Fitting an antibody to the helices of a DUF507 protein

How do you grip a surface that is both oily and charged? The helical site on this DUF507 domain-containing protein mixes methionine, isoleucine, valine and tyrosine with glutamates, lysines and arginine. A binder has to cover the nonpolar parts while accommodating charges that are costly to take out of water.

The target sequence: MILSKEYVGYLARHVVERLIKADVIATKAQPAVAQKVETAMLDELGMEDRINEEVRMILETYSDEMRKSGANYQEMFKKVKNELARKYKAVL

The starting antibody Fv: VH: EVQLVQSGAEVKKPGESLKISCKGSGYGLIYDFIGWVRQMPGKGLEWMGMIYLALSLIRYSPSFQGQVTISADKSITTAYLQWSSLKASDTAMYYCARVSTLEGPFVVDPWGQGTLVTVSS VL: DIVMTQTPLSSPVTLGQPASISCRSSQSLLRSNGNTALSWLQQRPGQPPRLLIYKASTRFSGVPDRFSGSGAGTDFTLKISRVEAEDVGVYYCMQTLKGPYTFGGGTKVEIK

The predicted pose of the binder on its target:
């Protein structure tokens, strides 16, 4: 992840604080809501790394076929990564 | 929830062609593999090959390369297994199964209900 | 091809007693990411296979906790702590490390 876990926790707390001050949400459990927001943010930021790992596993399955056909690894990586981004509804 | 439904049982003669199907339902299945498995009567399981639906990438087991054709129509989330000329030794139960990356390794679940193919002279 | 050797061929057990099934691979099933590419499947009479265990020891969703997997490298075990009537069937180990994927020969669990 590019952002530290401490910084993501800071952002999550301030997002929740700002939403409460703007009267967009109301809660009696502000720390619990902030923790849920932090967890969601950390999961989203780690998504690309998990997708890249899955792409590598898929392409390893076809490595011999790609070598024989002369297929460009980087091109195929991009194609599979685009499919997985659609699968996980990720913005990459 | 992902489900796989296979085409019905077939009774054929040697030399005839056959194409059986495995239709999937559930979000995200086109981004996974469909594998084909043979089970001869009273015998164990044999991996035949698989297809990555999104890009139609096929990998055959060596003993089945050139013996069958695996294909798919991703617009209806369906994989196919096809013989151009059946032999009596092709008599078996044929299963399809989803292959996906669950928590890192490839895992094989769910399985279709199976298609019994009987080839007799 | 990775050869999977499964023992015993048949395992008759008394209801409520444990069963143990062994699987050995011809090469290590450890991936570079630390996960082991070994699964256990159950095939009840007249039914398709279903996944019980993956990553050698991780129970699949909805599988009862009386099923457990263990082992590493090339030597793996499936245990059923208390066999129930619904556990009758054939059990297969399966490797998904390298294509072609391969299965053990199967172990028939039956009630004696």
């Amino acid at each position: 992840m590019i952002l530290s876990k401490e910084y993501v926790g800071y952002l999550a707390r301030h997002v929740v604080e700002r939403l409460i001050k703007a009267d967009v949400i109301a809660t009696k459990a502000q720390p619990a809501v902030a923790q849920k927001v932090e967890t969601a943010m950390l999961d989203e930021l780690g998504m690309e790394d998990r997708i890249n790992e899955e792409v590598r596993m898929i392409l390893e399955t076809y490595s011999d076929e790609m070598r024989k056909s002369g297929a460009n690894y980087q091109e195929m990586f991009k194609k599979v990564k685009n499919e997985l981004a659609r699968k996980y509804k990720a913005v990459l | 929830e992902v489900q796989l439904v296979q085409s019905g049982a077939e009774v054929k003669k040697p030399g005839e062609s056959l194409k059986i199907s495995c239709k999937g339902s559930g979000y995200g299945l086109i981004y996974d593999f469909i594998g084909w498995v043979r089970q001869m009567p009273g015998k164990g399981l044999e991996w035949m090959g698989m297809i990555y639906l999104a890009l139609s990438l096929i990998r055959y087991s060596p003993s089945f390369q050139g013996q069958v054709t695996i294909s798919a129509d991703k617009s209806i989330t369906t994989a196919y297994l096809q013989w151009s000329s059946l032999k009596a030794s092709d008599t078996a139960m044929y299963y399809c199964a989803r292959v996906s990356t669950l928590e890192g390794p490839f895992v094989v679940d769910p399985w279709g209900q199976g298609t019994l193919v009987t080839v007799s002279s | 091809d990775i050869v999977m050797t499964q023992t015993p061929l048949s395992s008759p057990v008394t209801l409520g007693q444990p069963a143990s099934i062994s699987c050995r691979s011809s090469q290590s099933l450890l991936r570079s990411n630390g996960n082991t590419a070994l699964s256990w499947l159950q095939q009840r009479p007249g039914q398709p296979p279903r996944l019980l265990i993956y990553k050698a020891s991780t129970r699949f969703s909805g599988v009862p906790d009386r099923f457990s997997g263990s082992g590493a490298g090339t030597d793996f075990t499936l245990k059923i702590s208390r066999v129930e009537a619904e556990d009758v069937g054939v059990y297969y180990c399966m490797q998904t490390l390298k294509g072609p994927y391969t299965f053990g020969g199967g172990t028939k669990v039956e009630i004696k």

All structures and binding effects here come from computation, and none has been measured. Binder residues are marked HC (heavy chain) or LC (light chain), and numbering runs sequentially along each chain. Each mutant is compared with the parent, the best design so far.

1. Is the mutant with T to I at HC position 101 the better binder? Prediction: yes, better. In CDR-H3, threonine hydrogen-bonds to target E54. Isoleucine gives up that bond but lies against both E54 and M57, while HC F106 reaches target I58 and LC R31 pairs with target E60. The added contacts probably outweigh the lost bond, and this mutant becomes the parent.

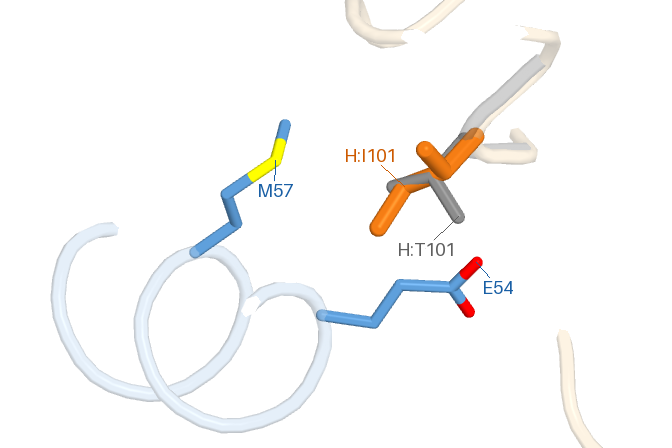
T to I at HC position 101 beside target E54 and M57, with the old side chain gray, the new one orange and target residues blue. Dashes in these pictures mark polar contacts in a single prediction; a bond that most other predictions lack is treated as absent in the text.

2. Is Y to E at HC position 31 enhancing, neutral or detrimental for affinity? Prediction: neutral, so the parent stays. This CDR-H1 tyrosine rests on target E83, R86 and K87. Glutamate loses R86 and brings a like charge near E83, but still touches E83 and K87. The lysine's positive charge may offset the repulsion.

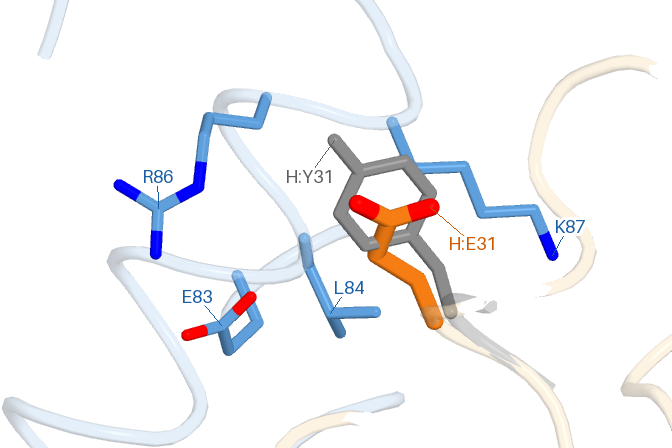
Y to E at HC position 31, with target E83, L84, R86 and K87.

3. Do Y to Q at HC position 27 and L to Q at HC position 55 leave binding better or worse? Prediction: far worse. In the parent, the tyrosine hydrogen-bonds to the backbone of target K87 and touches K89, while the leucine covers target K79, V80 and E83. The mutant cannot be placed reliably on the target. Losing nonpolar cover is a plausible cause, but neither substitution is tested alone.

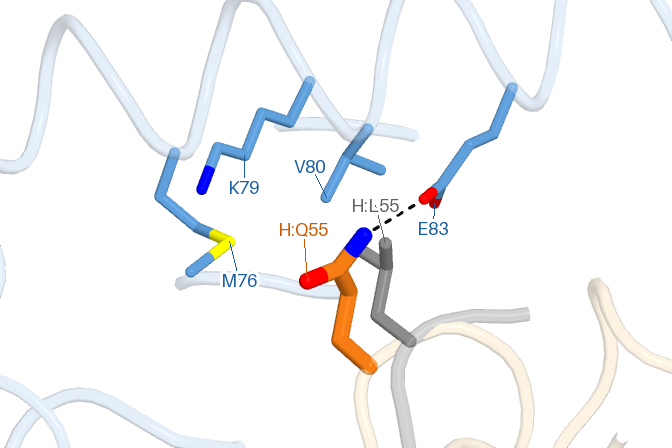
L to Q at HC position 55, with target M76, K79, V80 and E83.

4. Suppose we introduce P to R at HC position 105: what happens to binding? Prediction: probably little change. This CDR-H3 proline only grazes target M57, as does arginine, whose charge finds no partner. Nearby contacts shuffle without a clear net gain.

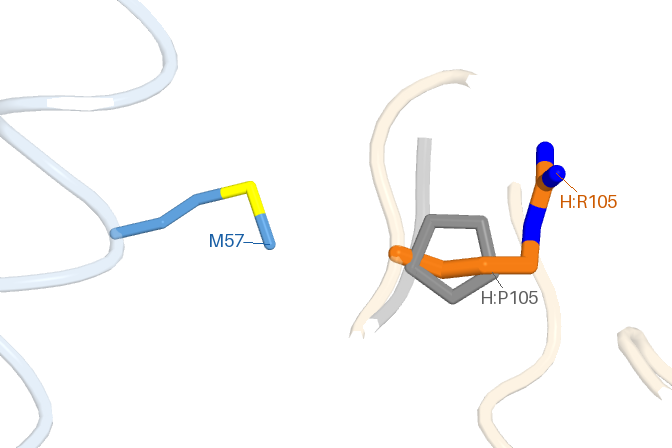
P to R at HC position 105, with target M57.

5. Claim: R to M at LC position 31 beats the parent. Agree or disagree? Prediction: disagree, it binds worse. Both side chains reach target M57 from CDR-L1, but only arginine forms a salt bridge with target E60. That lost pairing is the likely cost, although HC Y52 also slips off target V80.

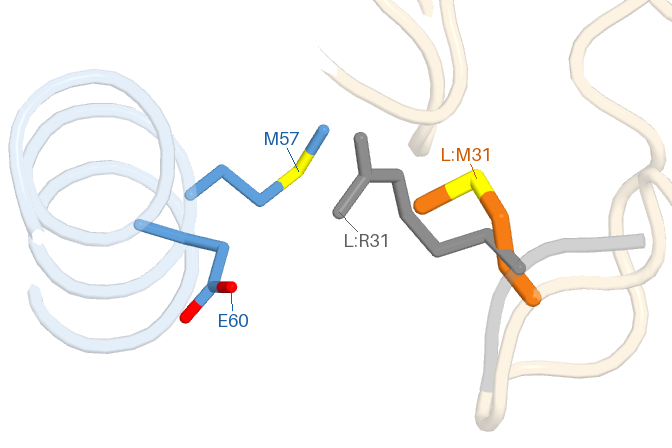
R to M at LC position 31, with target M57 and E60.

6. Does Y to D at HC position 31 cost us any binding? Prediction: yes, a great deal. Aspartate keeps only target K87 of the tyrosine's packing partners and puts negative charge near target E83. HC Y27 also loses target K89. Since glutamate is tolerated, charge alone is an unlikely explanation: the shorter aspartate may suffer the repulsion without the compensating packing against E83.

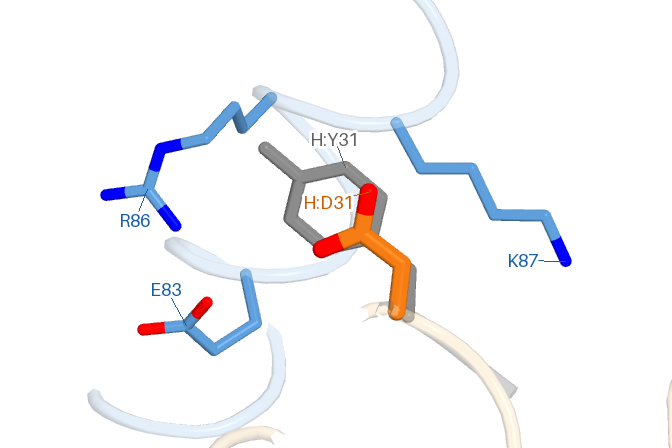
Y to D at HC position 31, with target E83, R86 and K87.

7. Is the mutant with L to V at HC position 57 and R to H at HC position 59 the better binder? Prediction: no, far worse. In CDR-H2, valine still touches target Y62 and M76, but the backbone hydrogen bond to Y62 disappears. Histidine keeps arginine's bond to the backbone of target T61 and loses its salt bridge with target E65. Either loss, or both, could be responsible.

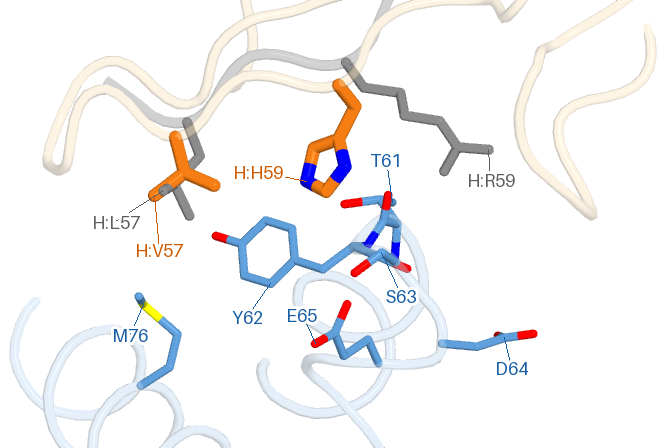
L to V at HC position 57 and R to H at HC position 59, with target T61, Y62, E65 and M76.

8. How should we classify Y to I at HC position 52: enhancing, neutral or detrimental? Prediction: strongly detrimental. This CDR-H2 tyrosine nestles against target I58, Y62 and V80. With isoleucine, no trustworthy binding pose emerges, perhaps because a short, branched side chain cannot span that patch.

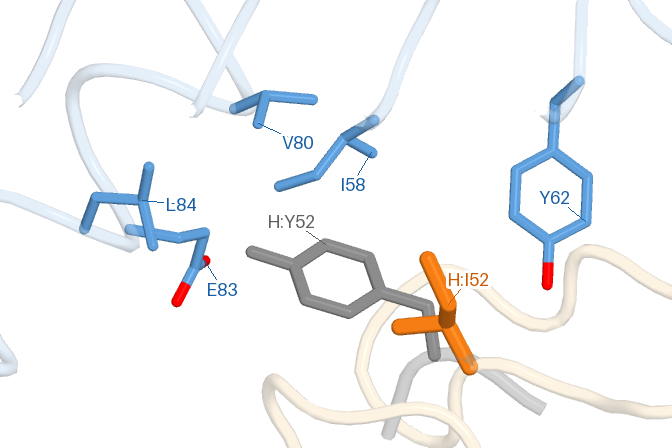
Y to I at HC position 52, with target I58, Y62, V80, E83 and L84.

9. Does Y to F at HC position 52 leave binding better or worse? Prediction: far worse. Phenylalanine lacks only the hydroxyl, yet it loses target Y62 and V80 and keeps just I58. The hydroxyl may help seat the ring, though the contacts show no hydrogen-bond partner for it.

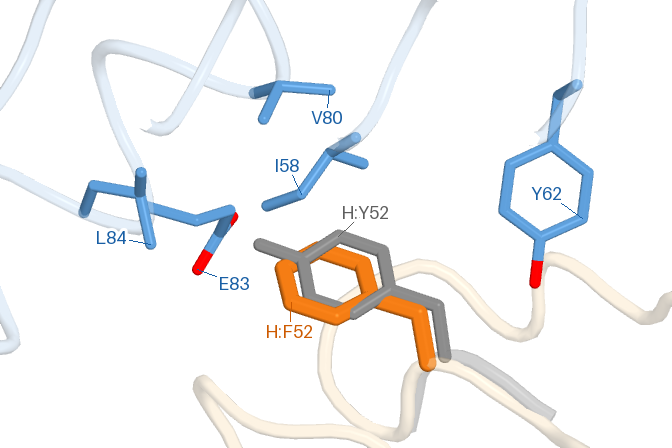
Y to F at HC position 52, with target I58, Y62, V80, E83 and L84.

10. What happens to binding with F to P at HC position 33? Prediction: it probably weakens. The CDR-H1 phenylalanine covers target I58 and Y62, whereas proline merely brushes Y62. HC L57 loses its hydrogen bond to Y62, HC R59 loses its salt bridge, and HC D32 ends up near the like-charged target E54. Proline may both leave a gap and disturb the loop.

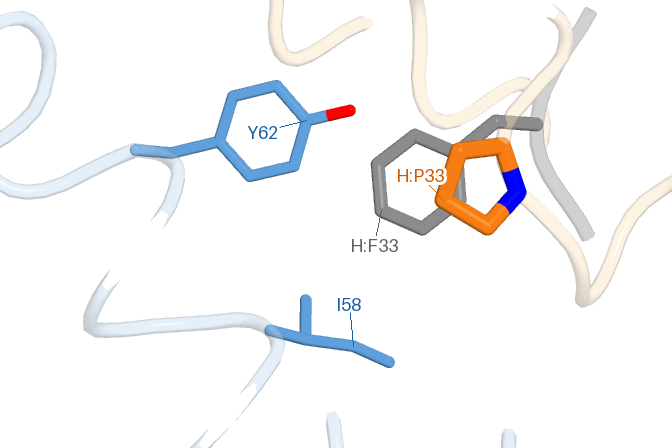
F to P at HC position 33, with target I58 and Y62.

11. Claim: Y to H at HC position 27 improves on the parent. Agree or disagree? Prediction: disagree, it's about equal. Histidine makes no lasting contact, giving up the bond to the backbone of target K87 and the packing against K89. Those interactions apparently contribute little.

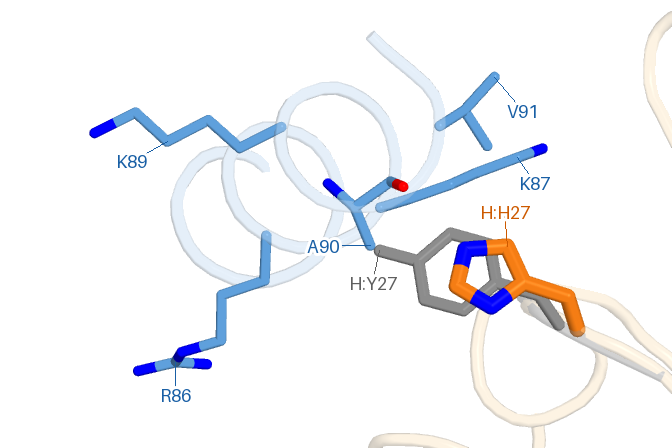
Y to H at HC position 27, with target K87, K89 and A90.

12. Does L to V at LC position 30 cost us anything? Prediction: no, binding holds. Neither side chain engages the target steadily from this CDR-L1 position, so shortening it has little to disturb.

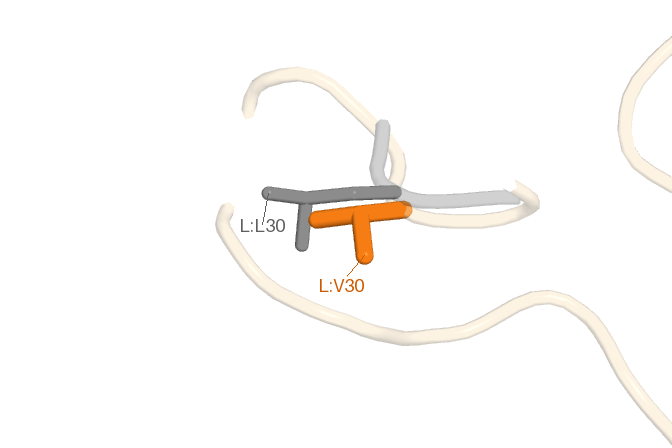
L to V at LC position 30, with no target residue close enough to draw.

13. Is the mutant with R to H at HC position 59 and G to V at LC position 99 the better binder? Prediction: yes, better. Histidine stays against target Y62 but gives up arginine's bonds to target T61 and E65. In CDR-L3, valine reaches T61 where glycine has no steady contact. New packing may repay the polar losses, but the credit belongs to the pair, and both carry forward.

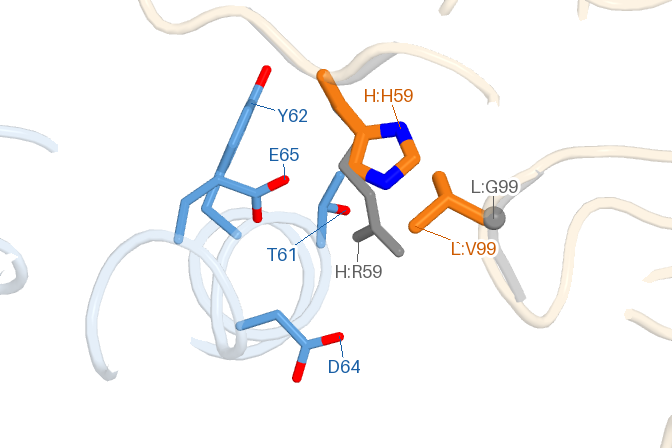
R to H at HC position 59 and G to V at LC position 99, with target T61, Y62, D64 and E65.

14. Is Y to I at HC position 27 enhancing, neutral or detrimental? Prediction: detrimental. In this parent, the CDR-H1 tyrosine rests on target A90. Isoleucine keeps that contact and adds target V91, so the contacts do not explain the decline.

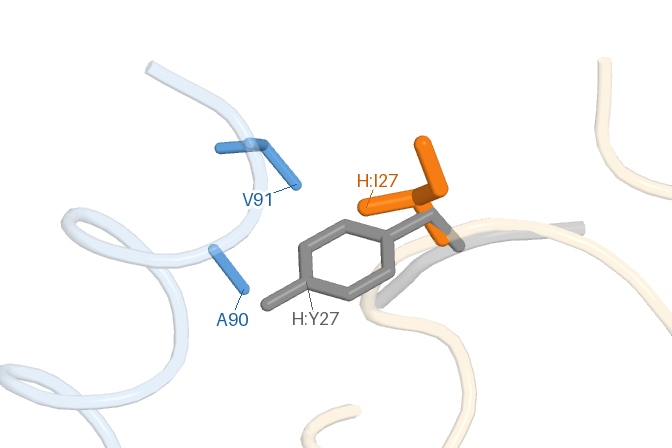
Y to I at HC position 27, with target A90 and V91.

15. Does F to M at HC position 33 leave binding better or worse? Prediction: better. Methionine covers target I58 and Y62, as phenylalanine does. Elsewhere, HC I58 gains a backbone hydrogen bond to target E65, while HC L57 loses its bond to target Y62, HC Y31 leaves target E83 and LC V99 leaves target T61. A flexible side chain may let the interface settle more comfortably. This mutant becomes the parent.

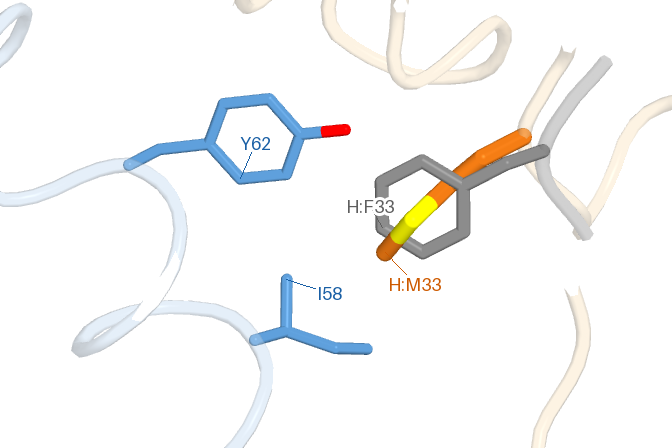
F to M at HC position 33, with target I58 and Y62.

16. Suppose Y to F at HC position 52 goes into this new parent: what happens? Prediction: binding probably weakens sharply. Tyrosine touches target I58, Y62 and V80 and has a backbone hydrogen bond to Y62. Phenylalanine holds none of these, while HC M33 loses target I58 and HC I101 loses target M57. Again, the hydroxyl seems to matter for positioning.

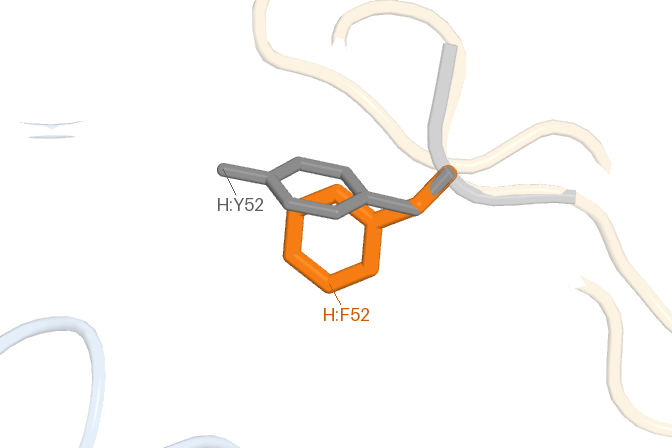
Y to F at HC position 52, with the old binder laid onto the new pose and no target residue close enough to draw.

17. Claim: H to T at HC position 59 with N to Y at LC position 33 beats the parent. Agree or disagree? Prediction: disagree, it's about equal. Threonine preserves histidine's contact with target Y62. The CDR-L1 asparagine only skims target E53 and M57, and tyrosine finds no stable partner, so little seems to be traded.

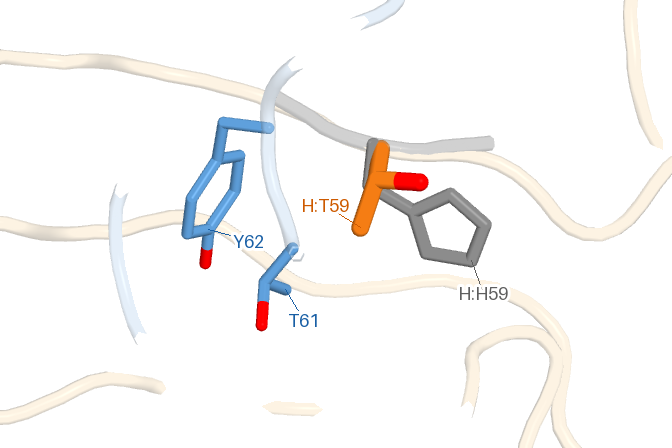
H to T at HC position 59, with target T61 and Y62.

18. Does N to H at LC position 33 cost us any binding? Prediction: no, binding holds. The faint contacts with target E53 and M57 disappear, and LC R31 gains a salt bridge with E53. The exchange brings no clear benefit, and the parent stays.

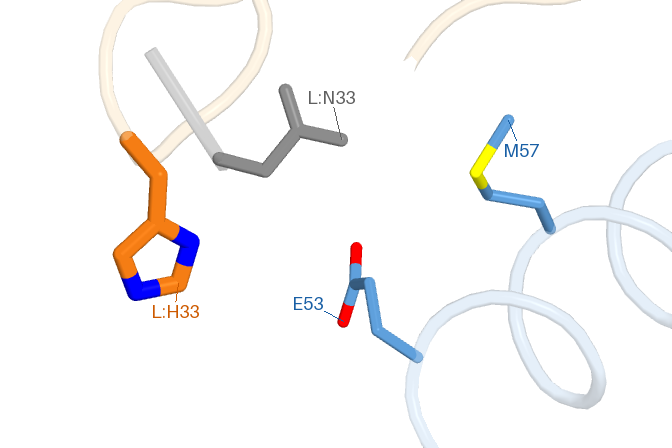
N to H at LC position 33, with target E53 and M57.

The best design overall is mutant 15, which carries F to M at HC position 33, R to H at HC position 59, T to I at HC position 101 and G to V at LC position 99. It is predicted to bind far better than the start, with moderate confidence in the modelled interface.

Its sequence: VH: EVQLVQSGAEVKKPGESLKISCKGSGYGLIYDMIGWVRQMPGKGLEWMGMIYLALSLIHYSPSFQGQVTISADKSITTAYLQWSSLKASDTAMYYCARVSILEGPFVVDPWGQGTLVTVSS VL: DIVMTQTPLSSPVTLGQPASISCRSSQSLLRSNGNTALSWLQQRPGQPPRLLIYKASTRFSGVPDRFSGSGAGTDFTLKISRVEAEDVGVYYCMQTLKVPYTFGGGTKVEIK

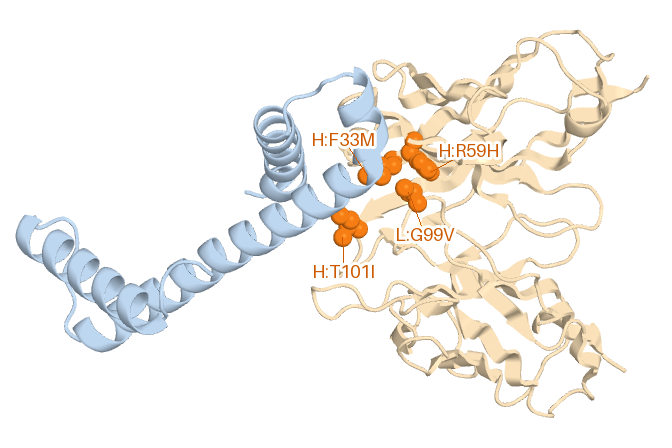
The final complex, with the target pale blue, the binder pale orange and side chains that differ from the start as orange spheres.

So what does this target want? The predictions favor nonpolar cover over target M57, I58, Y62 and V80. That means tyrosine at HC position 52, flexible methionine at HC position 33 and isoleucine at HC position 101, with HC L55, HC L57 and HC F106 packing alongside. Histidine at HC position 59 and valine at LC position 99 are favored as a pair, although the valine's contact does not persist.

Around that patch, the favored design matches charges, pairing LC R31 with target E60 and HC D32 with target K87, though the latter is never varied. HC position 31 accepts tyrosine or glutamate, while the substitutions tried at HC position 105 and LC positions 30 and 33 change little.

The predictions argue against replacing HC Y52, even with phenylalanine, and against aspartate at HC position 31, proline at HC position 33, isoleucine at HC position 27 and methionine at LC position 31. Glutamine at HC positions 27 and 55 and valine at HC position 57 also deserve caution, though that evidence comes only from double mutants.